User: Which surface of the anti-sigma-factor antagonist from Mycolicibacterium thermoresistibile does this 72-residue minibinder cover?

Target: MILPVPRPSPGGGEAVTCHAADFATRWVNSATVVIRVDGELDAANSPQLVDYALRHAGRIKYLVADLTGVEFFGIAGFSAAHDINGRCAHAKLTWTLVPSPAVVRLLQICDPDGTLPLNTTVPDSVWDNGGSGGLFQLIPEAG

Starting binder: PSFEEAVRVTAEAAREAGIEVSEELLRRGVRLLGRVMPPQRGAAEHYNAEKLSERIVKLLKENPENPDRILQ

Predicted complex (target, then binder):
Amino acid sequence: MILPVPRPSPGGGEAVTCHAADFATRWVNSATVVIRVDGELDAANSPQLVDYALRHAGRIKYLVADLTGVEFFGIAGFSAAHDINGRCAHAKLTWTLVPSPAVVRLLQICDPDGTLPLNTTVPDSVWDNGGSGGLFQLIPEAG
Amino acid sequence: PSFEEAVRVTAEAAREAGIEVSEELLRRGVRLLGRVMPPQRGAAEHYNAEKLSERIVKLLKENPENPDRILQ
């Protein structure tokens, strides 16, 4: 860390280690946050992921749960995703989940009706995207 | 109670499939997965215990390297 960043920027934000997983925050604009998870999601850290992902819920309109680095995803991880889904609906927060192969495999069994909002990729430059788009592009908005 | 029945049904299904997993982990899996499935209501909720057990056993079958972790 060379200099403090006074506002959200790509690559900036908090990172925490919670048992076998690392959670990191990347702000893509003032209303959109990407929560990156690397490692393993199980009962030891999945409840903490819910709190971590939603700690800015009052300030944002869009949340991306980037689970592409998740190597293990158990039922507790699925329960956490379901909890996030319910809390986002209650807070009128639009969110999407970008799965890894491990996450896809579990969701195929546990969420066969596809109730979670899945996306196939994490856009690298959503904050520079001035146009409107579907679930593959986040629309920047002020809170 | 339907939770205890779901645990028992799931344990029996896992044994029939030749899968060894502790009752503690089965209870954890039933509790967690049951939260995302429709709650008890009428006869359909009774069948949810059987559907829940089918999903848990399928998870165990498809994750033979980590059977006890998949339920965490």
């Amino acid at each position: 860390m060379i200099l403090p960043v006074p506002r959200p920027s790509p690559g900036g934000g908090e990172a925490v280690t919670c048992h076998a997983a690392d959670f990191a925050t990347r702000w893509v604009n003032s209303a959109t946050v990407v929560i990156r998870v690397d490692g393993e999601l199980d009962a030891a850290n999945s409840p903490q992921l819910v709190d971590y992902a939603l700690r800015h819920a009052g300030r944002i309109k869009y949340l991306v749960a980037d689970l592409t680095g998740v190597e293990f995803f158990g039922i507790a991880g699925f329960s956490a995703a379901h909890d996030i889904n319910g809390r986002c609906a209650h807070a009128k927060l639009t969110w999407t989940l970008v799965p890894s192969p491990a996450v896809v495999r579990l969701l195929q069994i546990c969420d066969p009706d596809g109730t979670l909002p899945l996306n196939t990729t994490v856009p690298d430059s959503v904050w520079d995207n001035g146009g409107s788009g579907g679930l593959f592009q986040l629309i920047p908005e002020a809170g | 109670p339907s939770f205890e029945e779901a645990v028992r049904v799931t344990a029996e299904a896992a044994r029939e499939a030749g899968i060894e997993v502790s009752e503690e982990l089965l209870r954890r899996g039933v509790r967690l997965l049951g939260r995302v499935m429709p709650p008890q209501r009428g006869a359909a909720e009774h069948y949810n215990a059987e559907k829940l057990s089918e999903r848990i056993v399928k998870l165990l079958k498809e994750n033979p390297e980590n059977p006890d972790r998949i339920l965490q």

Advisor: It covers a largely hydrophobic patch formed by the target's Phe72, Ile75, Phe78, Leu106, Ile109 and Cys110, bordered by acidic Glu40, Asp42 and Asp83. All structures and binding effects here are computed, not measured. Each design is compared with the parent, the best design up to that point.

User: Binder Arg35 forms a salt bridge with target Asp83, while Arg69 pairs with Glu40 and Asp42 and rests against Phe72. Can R35K with R69Q be regarded as beneficial?

Advisor: No, the pair is predicted to be detrimental, so the parent stays. Lys35 finds no lasting partner, and Gln69 keeps only Phe72. Losing the salt bridges at both edges may explain it.

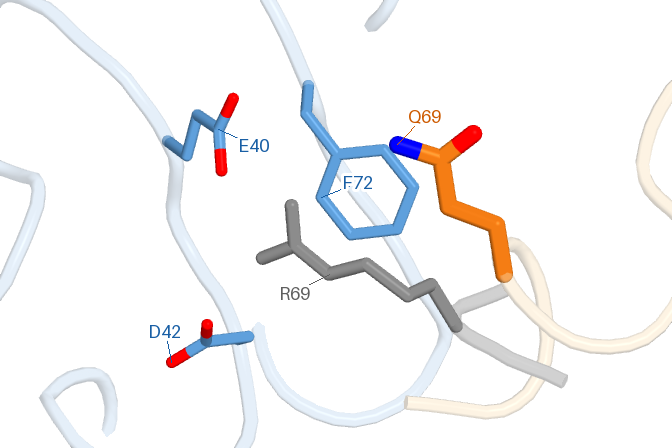
R69Q beside target Glu40, Asp42 and Phe72, with the old side chain gray, the new one orange and target residues blue. Only one of the repeated predictions is pictured each time, with dashes for its possible hydrogen bonds; a bond that most other predictions lack is treated as absent in the text.

User: Binder Arg28 grazes target Ala43, and Leu33 lies against Ile75, Phe78 and Cys110. What's the likely effect of R28T with L33F?

Advisor: A loss in binding is predicted, with no reliable placement on the target. A rigid ring may fit poorly in leucine's space, though either mutation could be responsible.

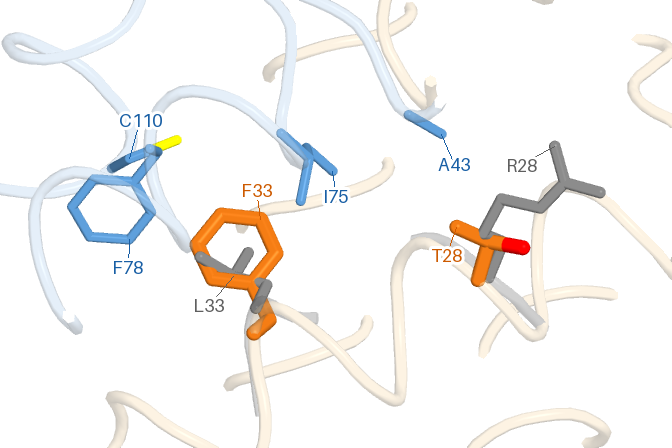
L33F and R28T with target Ala43, Ile75, Phe78 and Cys110.

User: Next to binder Arg69, Ile70 touches target Phe72 and Leu106 and makes a backbone hydrogen bond with Ile75. What happens to affinity with R69F and I70Q?

Advisor: Predicted affinity falls sharply, and the binding arrangement becomes uncertain. Phenylalanine cannot form salt bridges and glutamine is polar, but their effects cannot be separated.

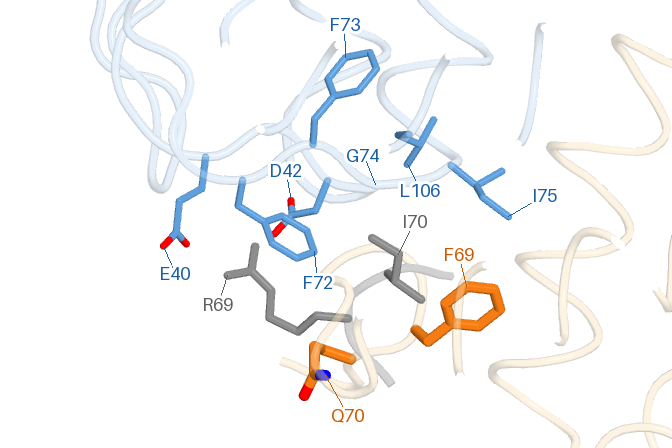
R69F and I70Q, overlaid on the parent's pose, near target Glu40, Asp42, Phe72 and Leu106.

User: Binder Arg55 hydrogen-bonds to the backbone of target Cys110 and touches Pro112, while Lys58 leans on Ile109. Is R55I with K58F beneficial?

Advisor: No, it is modelled as detrimental. Ile55 touches Cys110 and Phe58 still meets Ile109, but the hydrogen bond and Pro112 contact disappear. Added hydrophobicity apparently cannot replace what the long, polar side chains offer.

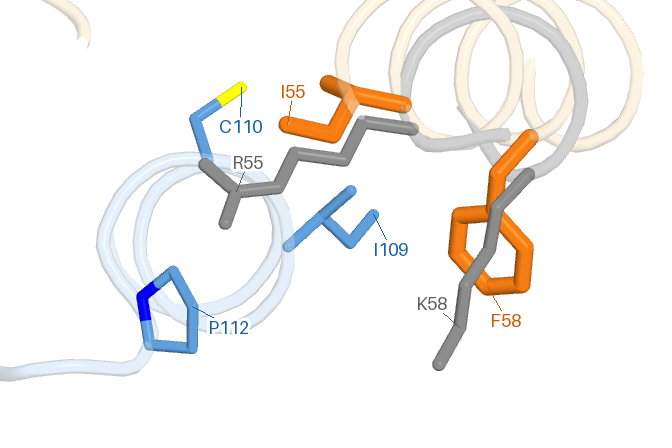
R55I and K58F with target Ile109, Cys110 and Pro112.

User: Binder Leu59 nestles among target Ile75, Leu106, Ile109 and Cys110, and Glu62 brushes Arg105 and Ile109. What's the likely effect of L59W with E62L?

Advisor: Predicted binding weakens, and no dependable complex emerges. Tryptophan may be too bulky for that cluster, although Glu62's charge is removed too.

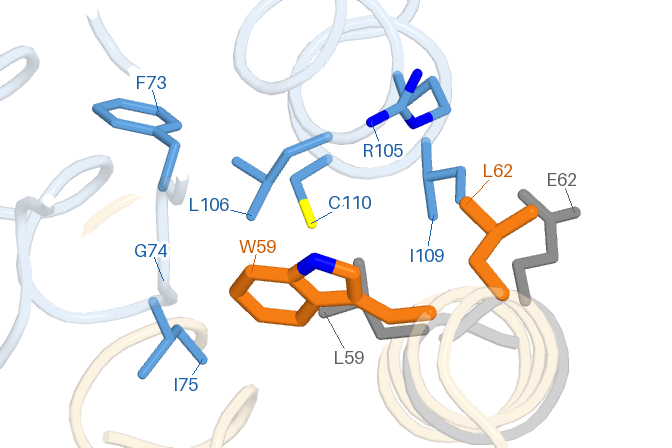
L59W and E62L near target Ile75, Arg105, Leu106, Ile109 and Cys110.

User: Binder Gly29 only just reaches target Ile75. What happens to affinity when G29M accompanies R69T, at the arginine facing Glu40 and Asp42?

Advisor: Computed affinity drops steeply, leaving the binder's position unresolved. Methionine might crowd Ile75 where glycine leaves room, and threonine offers the acids no charge.

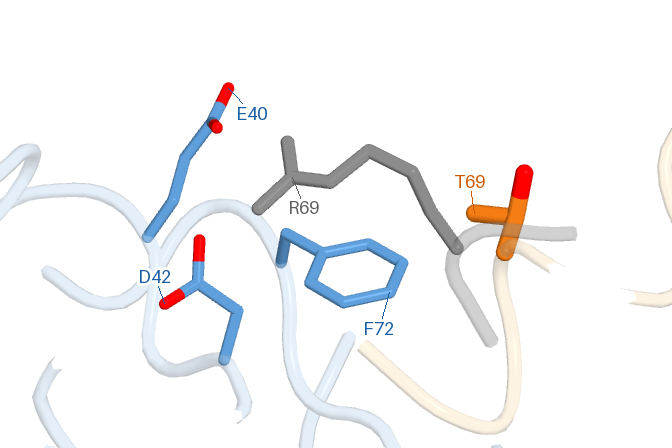
R69T with target Glu40, Asp42 and Phe72.

User: Binder Pro38 and Lys51 have no persistent contact with the target. Can P38R with K51I be considered beneficial?

Advisor: Yes, the pair is predicted to be beneficial, and this design becomes the parent. Neither new residue engages the target, and binder Leu33 loses touch with Ile75, so contacts don't explain the gain. Replacing proline might steady the second helix.

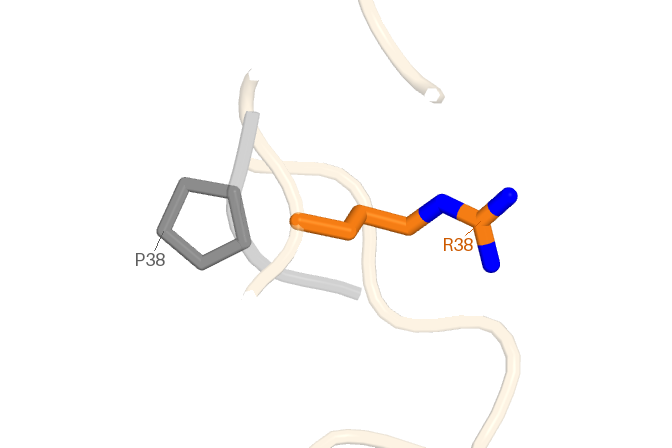
P38R, with no target residue close enough to draw.

User: Binder Leu33 now touches target Phe78 and Cys110, and Leu59 remains in its hydrophobic cluster. What's the likely effect of L33K with L59M?

Advisor: A large loss in binding is expected, without a trustworthy pose. Lysine brings charge to a nonpolar surface, a plausible cause, though methionine also lacks leucine's branched shape.

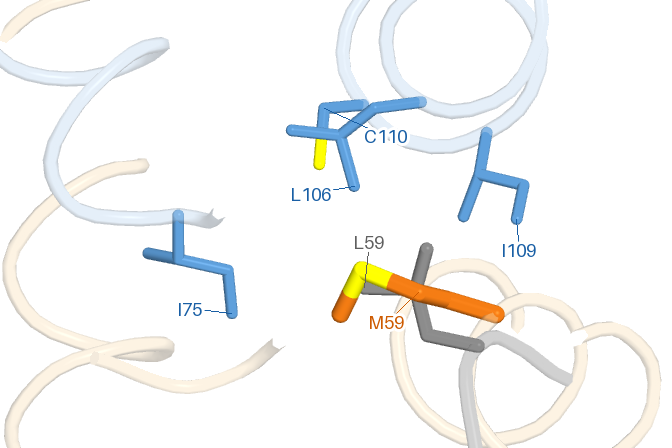
L59M among target Ile75, Leu106, Ile109 and Cys110.

User: What happens to affinity with R28Q and L59D, replacing the binder's light contact with Ala43 and its leucine among Ile75, Leu106, Ile109 and Cys110?

Advisor: Predicted affinity falls a long way. Gln28 still grazes Ala43, but Asp59 retains only Ile109. Binder Arg55 also loses its hydrogen bond, and Ile70 loses Leu106. A carboxylate among hydrophobic side chains is the likelier cause, since burying charge is costly.

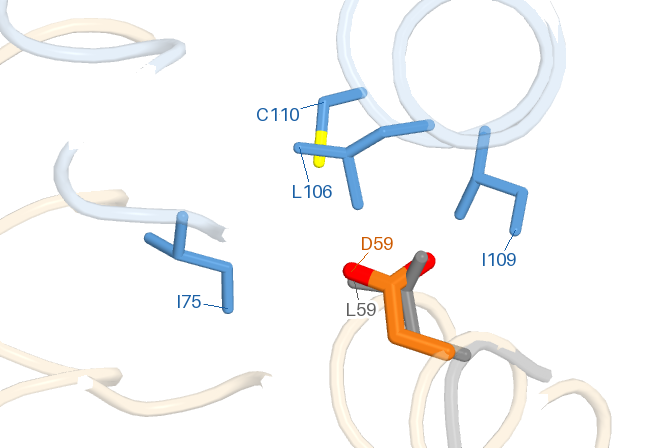
L59D with target Ile75, Leu106, Ile109 and Cys110.

User: In this parent, binder Arg35 bonds to target Ser79 as well as Asp83. Is R35K beneficial when paired with L59F in the hydrophobic cluster?

Advisor: No, it is expected to be strongly detrimental, and the docking is uncertain. Lysine keeps the charge but lacks arginine's broad hydrogen-bonding group, while phenylalanine may be the wrong shape for leucine's place.

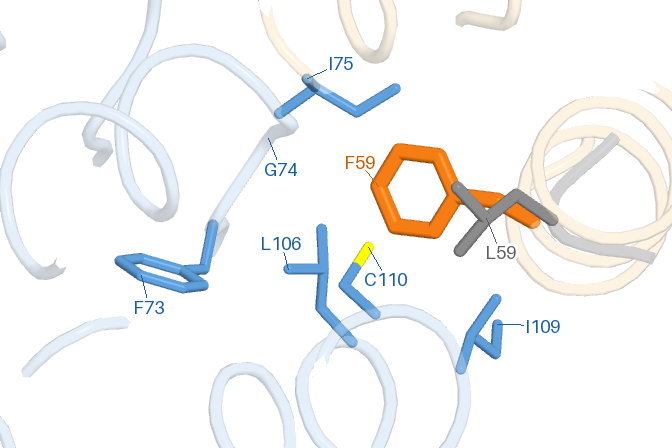
L59F near target Ile75, Leu106, Ile109 and Cys110.

User: Binder Arg69 currently contacts target Glu40 and Phe72, and Leu71 touches Ile75. What's the likely effect of R69P with L71K?

Advisor: A major loss in binding is predicted, with no convincing placement. Proline could distort the last helix near its backbone bond to the target, and lysine puts charge beside Ile75.

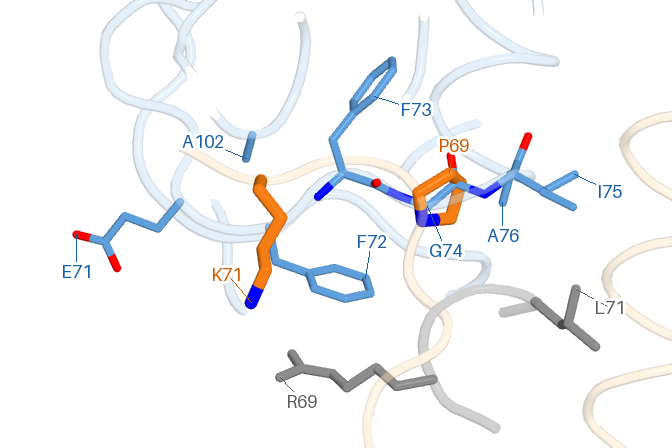
R69P and L71K, overlaid on the parent's pose, near target Phe72, Ile75 and Ala76.

User: What happens to affinity when R69A and I70N replace the binder residues touching target Glu40, Phe72 and Leu106?

Advisor: Predicted affinity holds roughly steady, and the parent is retained. Ala69 only skims Phe72, but Asn70 keeps Leu106 and the backbone bond to Ile75. Binder Glu62 gains a salt bridge with target Arg105, and Leu33 regains Ile75 as Leu59 loses it. These shifts may compensate, so Arg69's salt bridges appear dispensable in some settings.

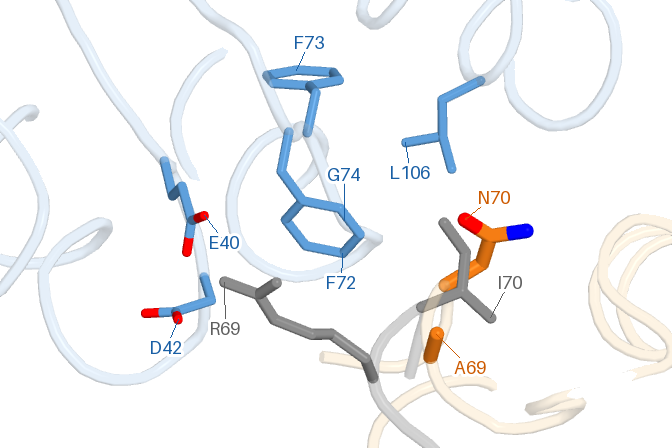
I70N and R69A near target Glu40, Asp42, Phe72 and Leu106.

User: Binder Leu33 sits against target Phe78 and Cys110, and Arg69 against Glu40 and Phe72. Can L33R with R69K be regarded as beneficial?

Advisor: No, it is predicted to be highly detrimental, and no clear binding mode remains. Since position 69 keeps its charge, suspicion falls mainly on the charge introduced at hydrophobic position 33.

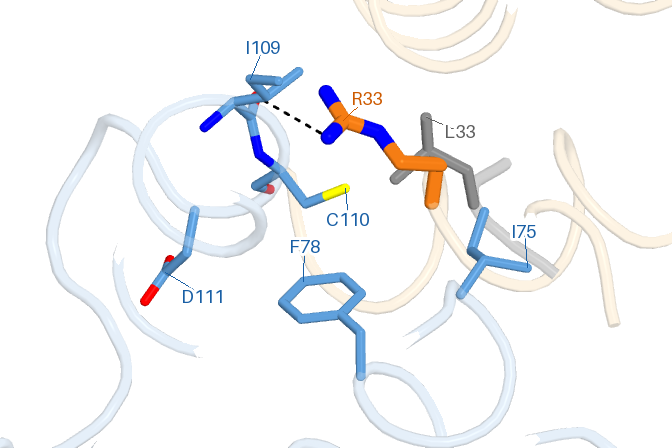
L33R near target Ile75, Phe78, Ile109, Cys110 and Asp111.

User: Binder Val9 and Ala49 make no regular contact with the target. What's the likely effect of V9I with A49P?

Advisor: A gain in binding is expected, and both mutations pass into the new parent. Neither new side chain holds onto the target, so the interface offers no explanation. An effect on the binder's own fold is possible.

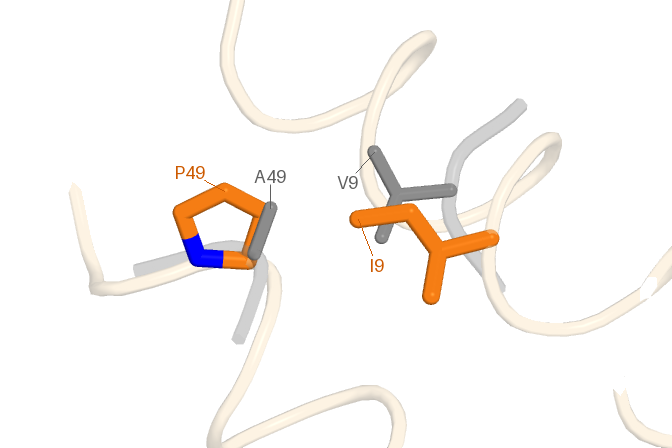
V9I and A49P, with no target residue near enough to show.

User: Binder Val36 meets target Phe78, Ser79 and His82, while Leu59 still contacts Ile75, Leu106, Ile109 and Cys110. What happens to affinity with V36F and L59I?

Advisor: Modelled affinity falls. Phe36 keeps valine's partners, but Ile59 loses Cys110, and binder Arg35 lets go of Ser79 and Asp83. The larger ring may displace Arg35, or isoleucine's different branching may loosen the fit.

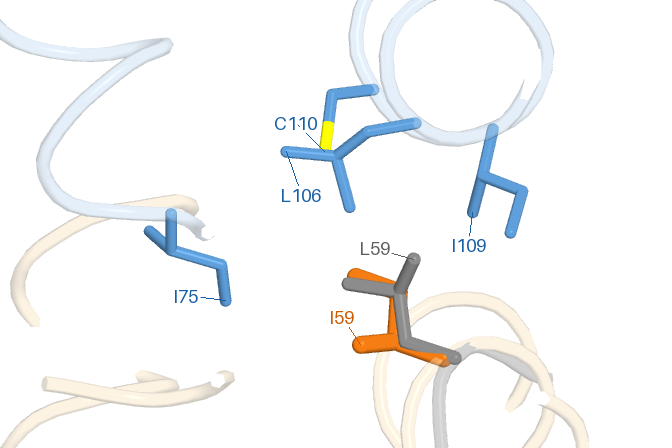
L59I with target Ile75, Leu106, Ile109 and Cys110.

User: Binder Arg55 now lies along target Ile109 and Pro112, and Leu33 against Phe78 and Cys110. Is L33Y with R55M beneficial?

Advisor: No, the pair is predicted to be strongly detrimental. Tyr33 keeps leucine's partners and adds a hydrogen bond to the Cys110 backbone, while Met55 trades Pro112 for Cys110. The contacts don't explain so large a loss, though a ring at 33 may again fit awkwardly.

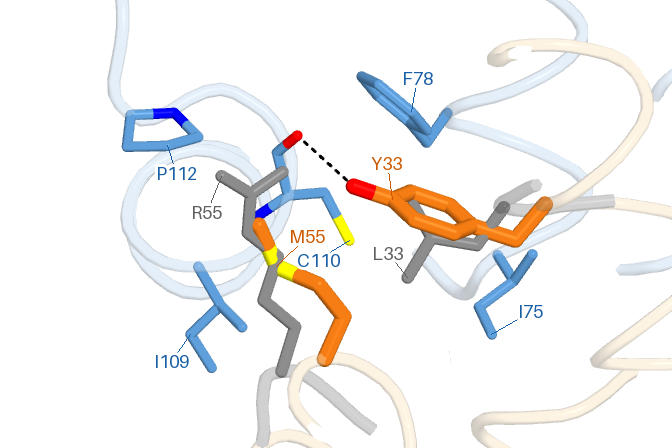
L33Y and R55M with target Ile75, Phe78, Ile109, Cys110 and Pro112.

User: Neither Leu25 nor Pro39 of the binder touches the target consistently. What's the likely effect of L25A with P39R?

Advisor: A gain in binding is predicted, making this design the parent. Arg39 forms a salt bridge with target Asp83, while Ala25 has no partner. Binder Gln40 gains a hydrogen bond to Asp111 and Leu32 gains Ser79, though Leu59 loses Ile75. The added polar bonds plausibly help, but neither mutation is tested alone.

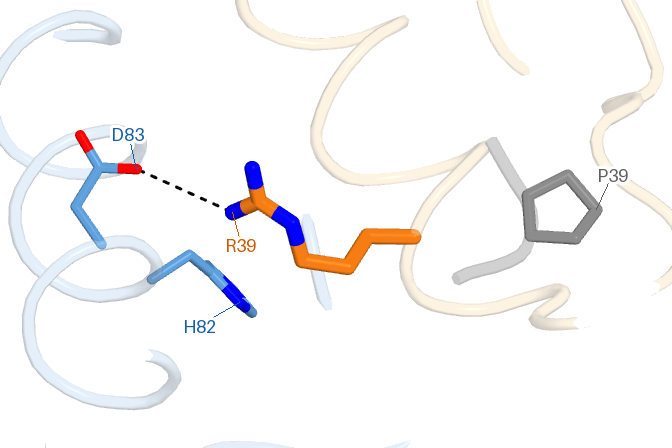
P39R beside target His82 and Asp83.

User: Binder Leu33 still touches target Phe78 and Cys110, and Arg69 reaches Glu40, Asp42 and Phe72. What happens to affinity with L33W and R69K?

Advisor: Predicted affinity falls, so the parent stands. Trp33 adds Ile75, but Lys69 loses Asp42, and the hydrogen bonds from binder Arg35 to Ser79 and Gln40 to Asp111 vanish. Tryptophan's bulk may shift the second helix.

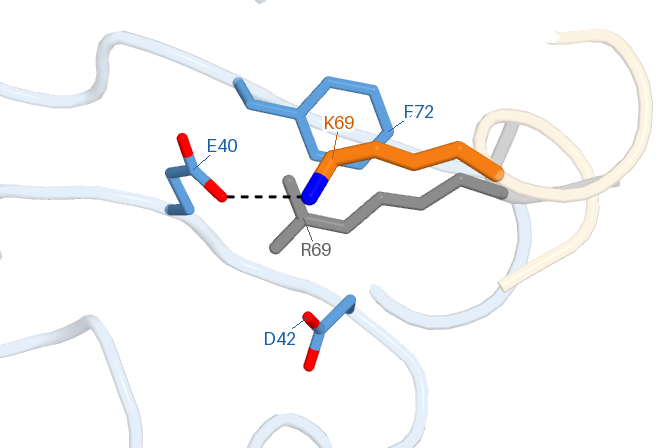
R69K with target Glu40, Asp42 and Phe72.

User: Which design is best overall, and what does this target want from a binder?

Advisor: The best carries P38R, K51I, V9I, A49P, L25A and P39R. It is predicted to bind far better than the start, with a confidently modelled interface.

Final binder: PSFEEAVRITAEAAREAGIEVSEEALRRGVRLLGRVMRRQRGAAEHYNPEILSERIVKLLKENPENPDRILQ

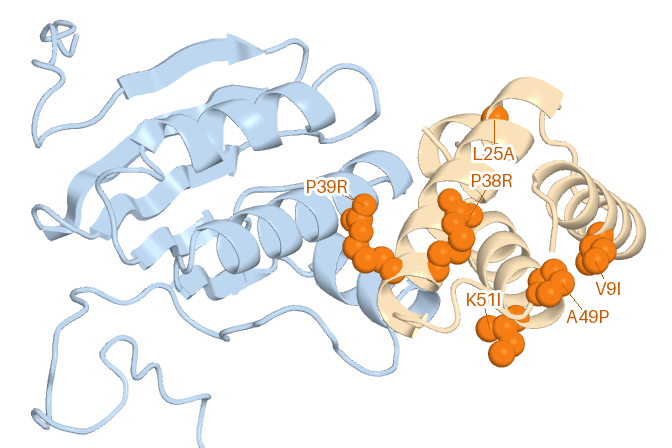
The final complex, with the target pale blue, the binder pale orange and side chains that differ from the start as orange spheres.

The predictions favor medium-sized aliphatic side chains at the center: binder Leu32 against target Ile75, Ala76 and Ser79, Leu33 against Phe78 and Cys110, Val36 against Phe78 and His82, and Leu59 against Leu106, Ile109 and Cys110. Every design replacing Leu33 or Leu59 fares worse, so rings and charges there look best avoided, as do methionine and isoleucine at 59. All mutations come in pairs, however, so individual blame is uncertain.

Around the rim, the predictions favor long polar side chains: binder Arg35 and Arg39 at target Asp83, Gln40 at Asp111 and Thr115, Arg55 at the Cys110 backbone and Pro112, and Lys58 along Ile109. Designs swapping Arg35 or Arg69 for lysine all do worse. Arg69 suits Glu40 and Asp42, and Ile70 supplies the backbone bond to Ile75, though alanine and asparagine together are tolerated there. The predicted gains all come from leaving the contacting residues in place and changing positions that had no stable hold on the target.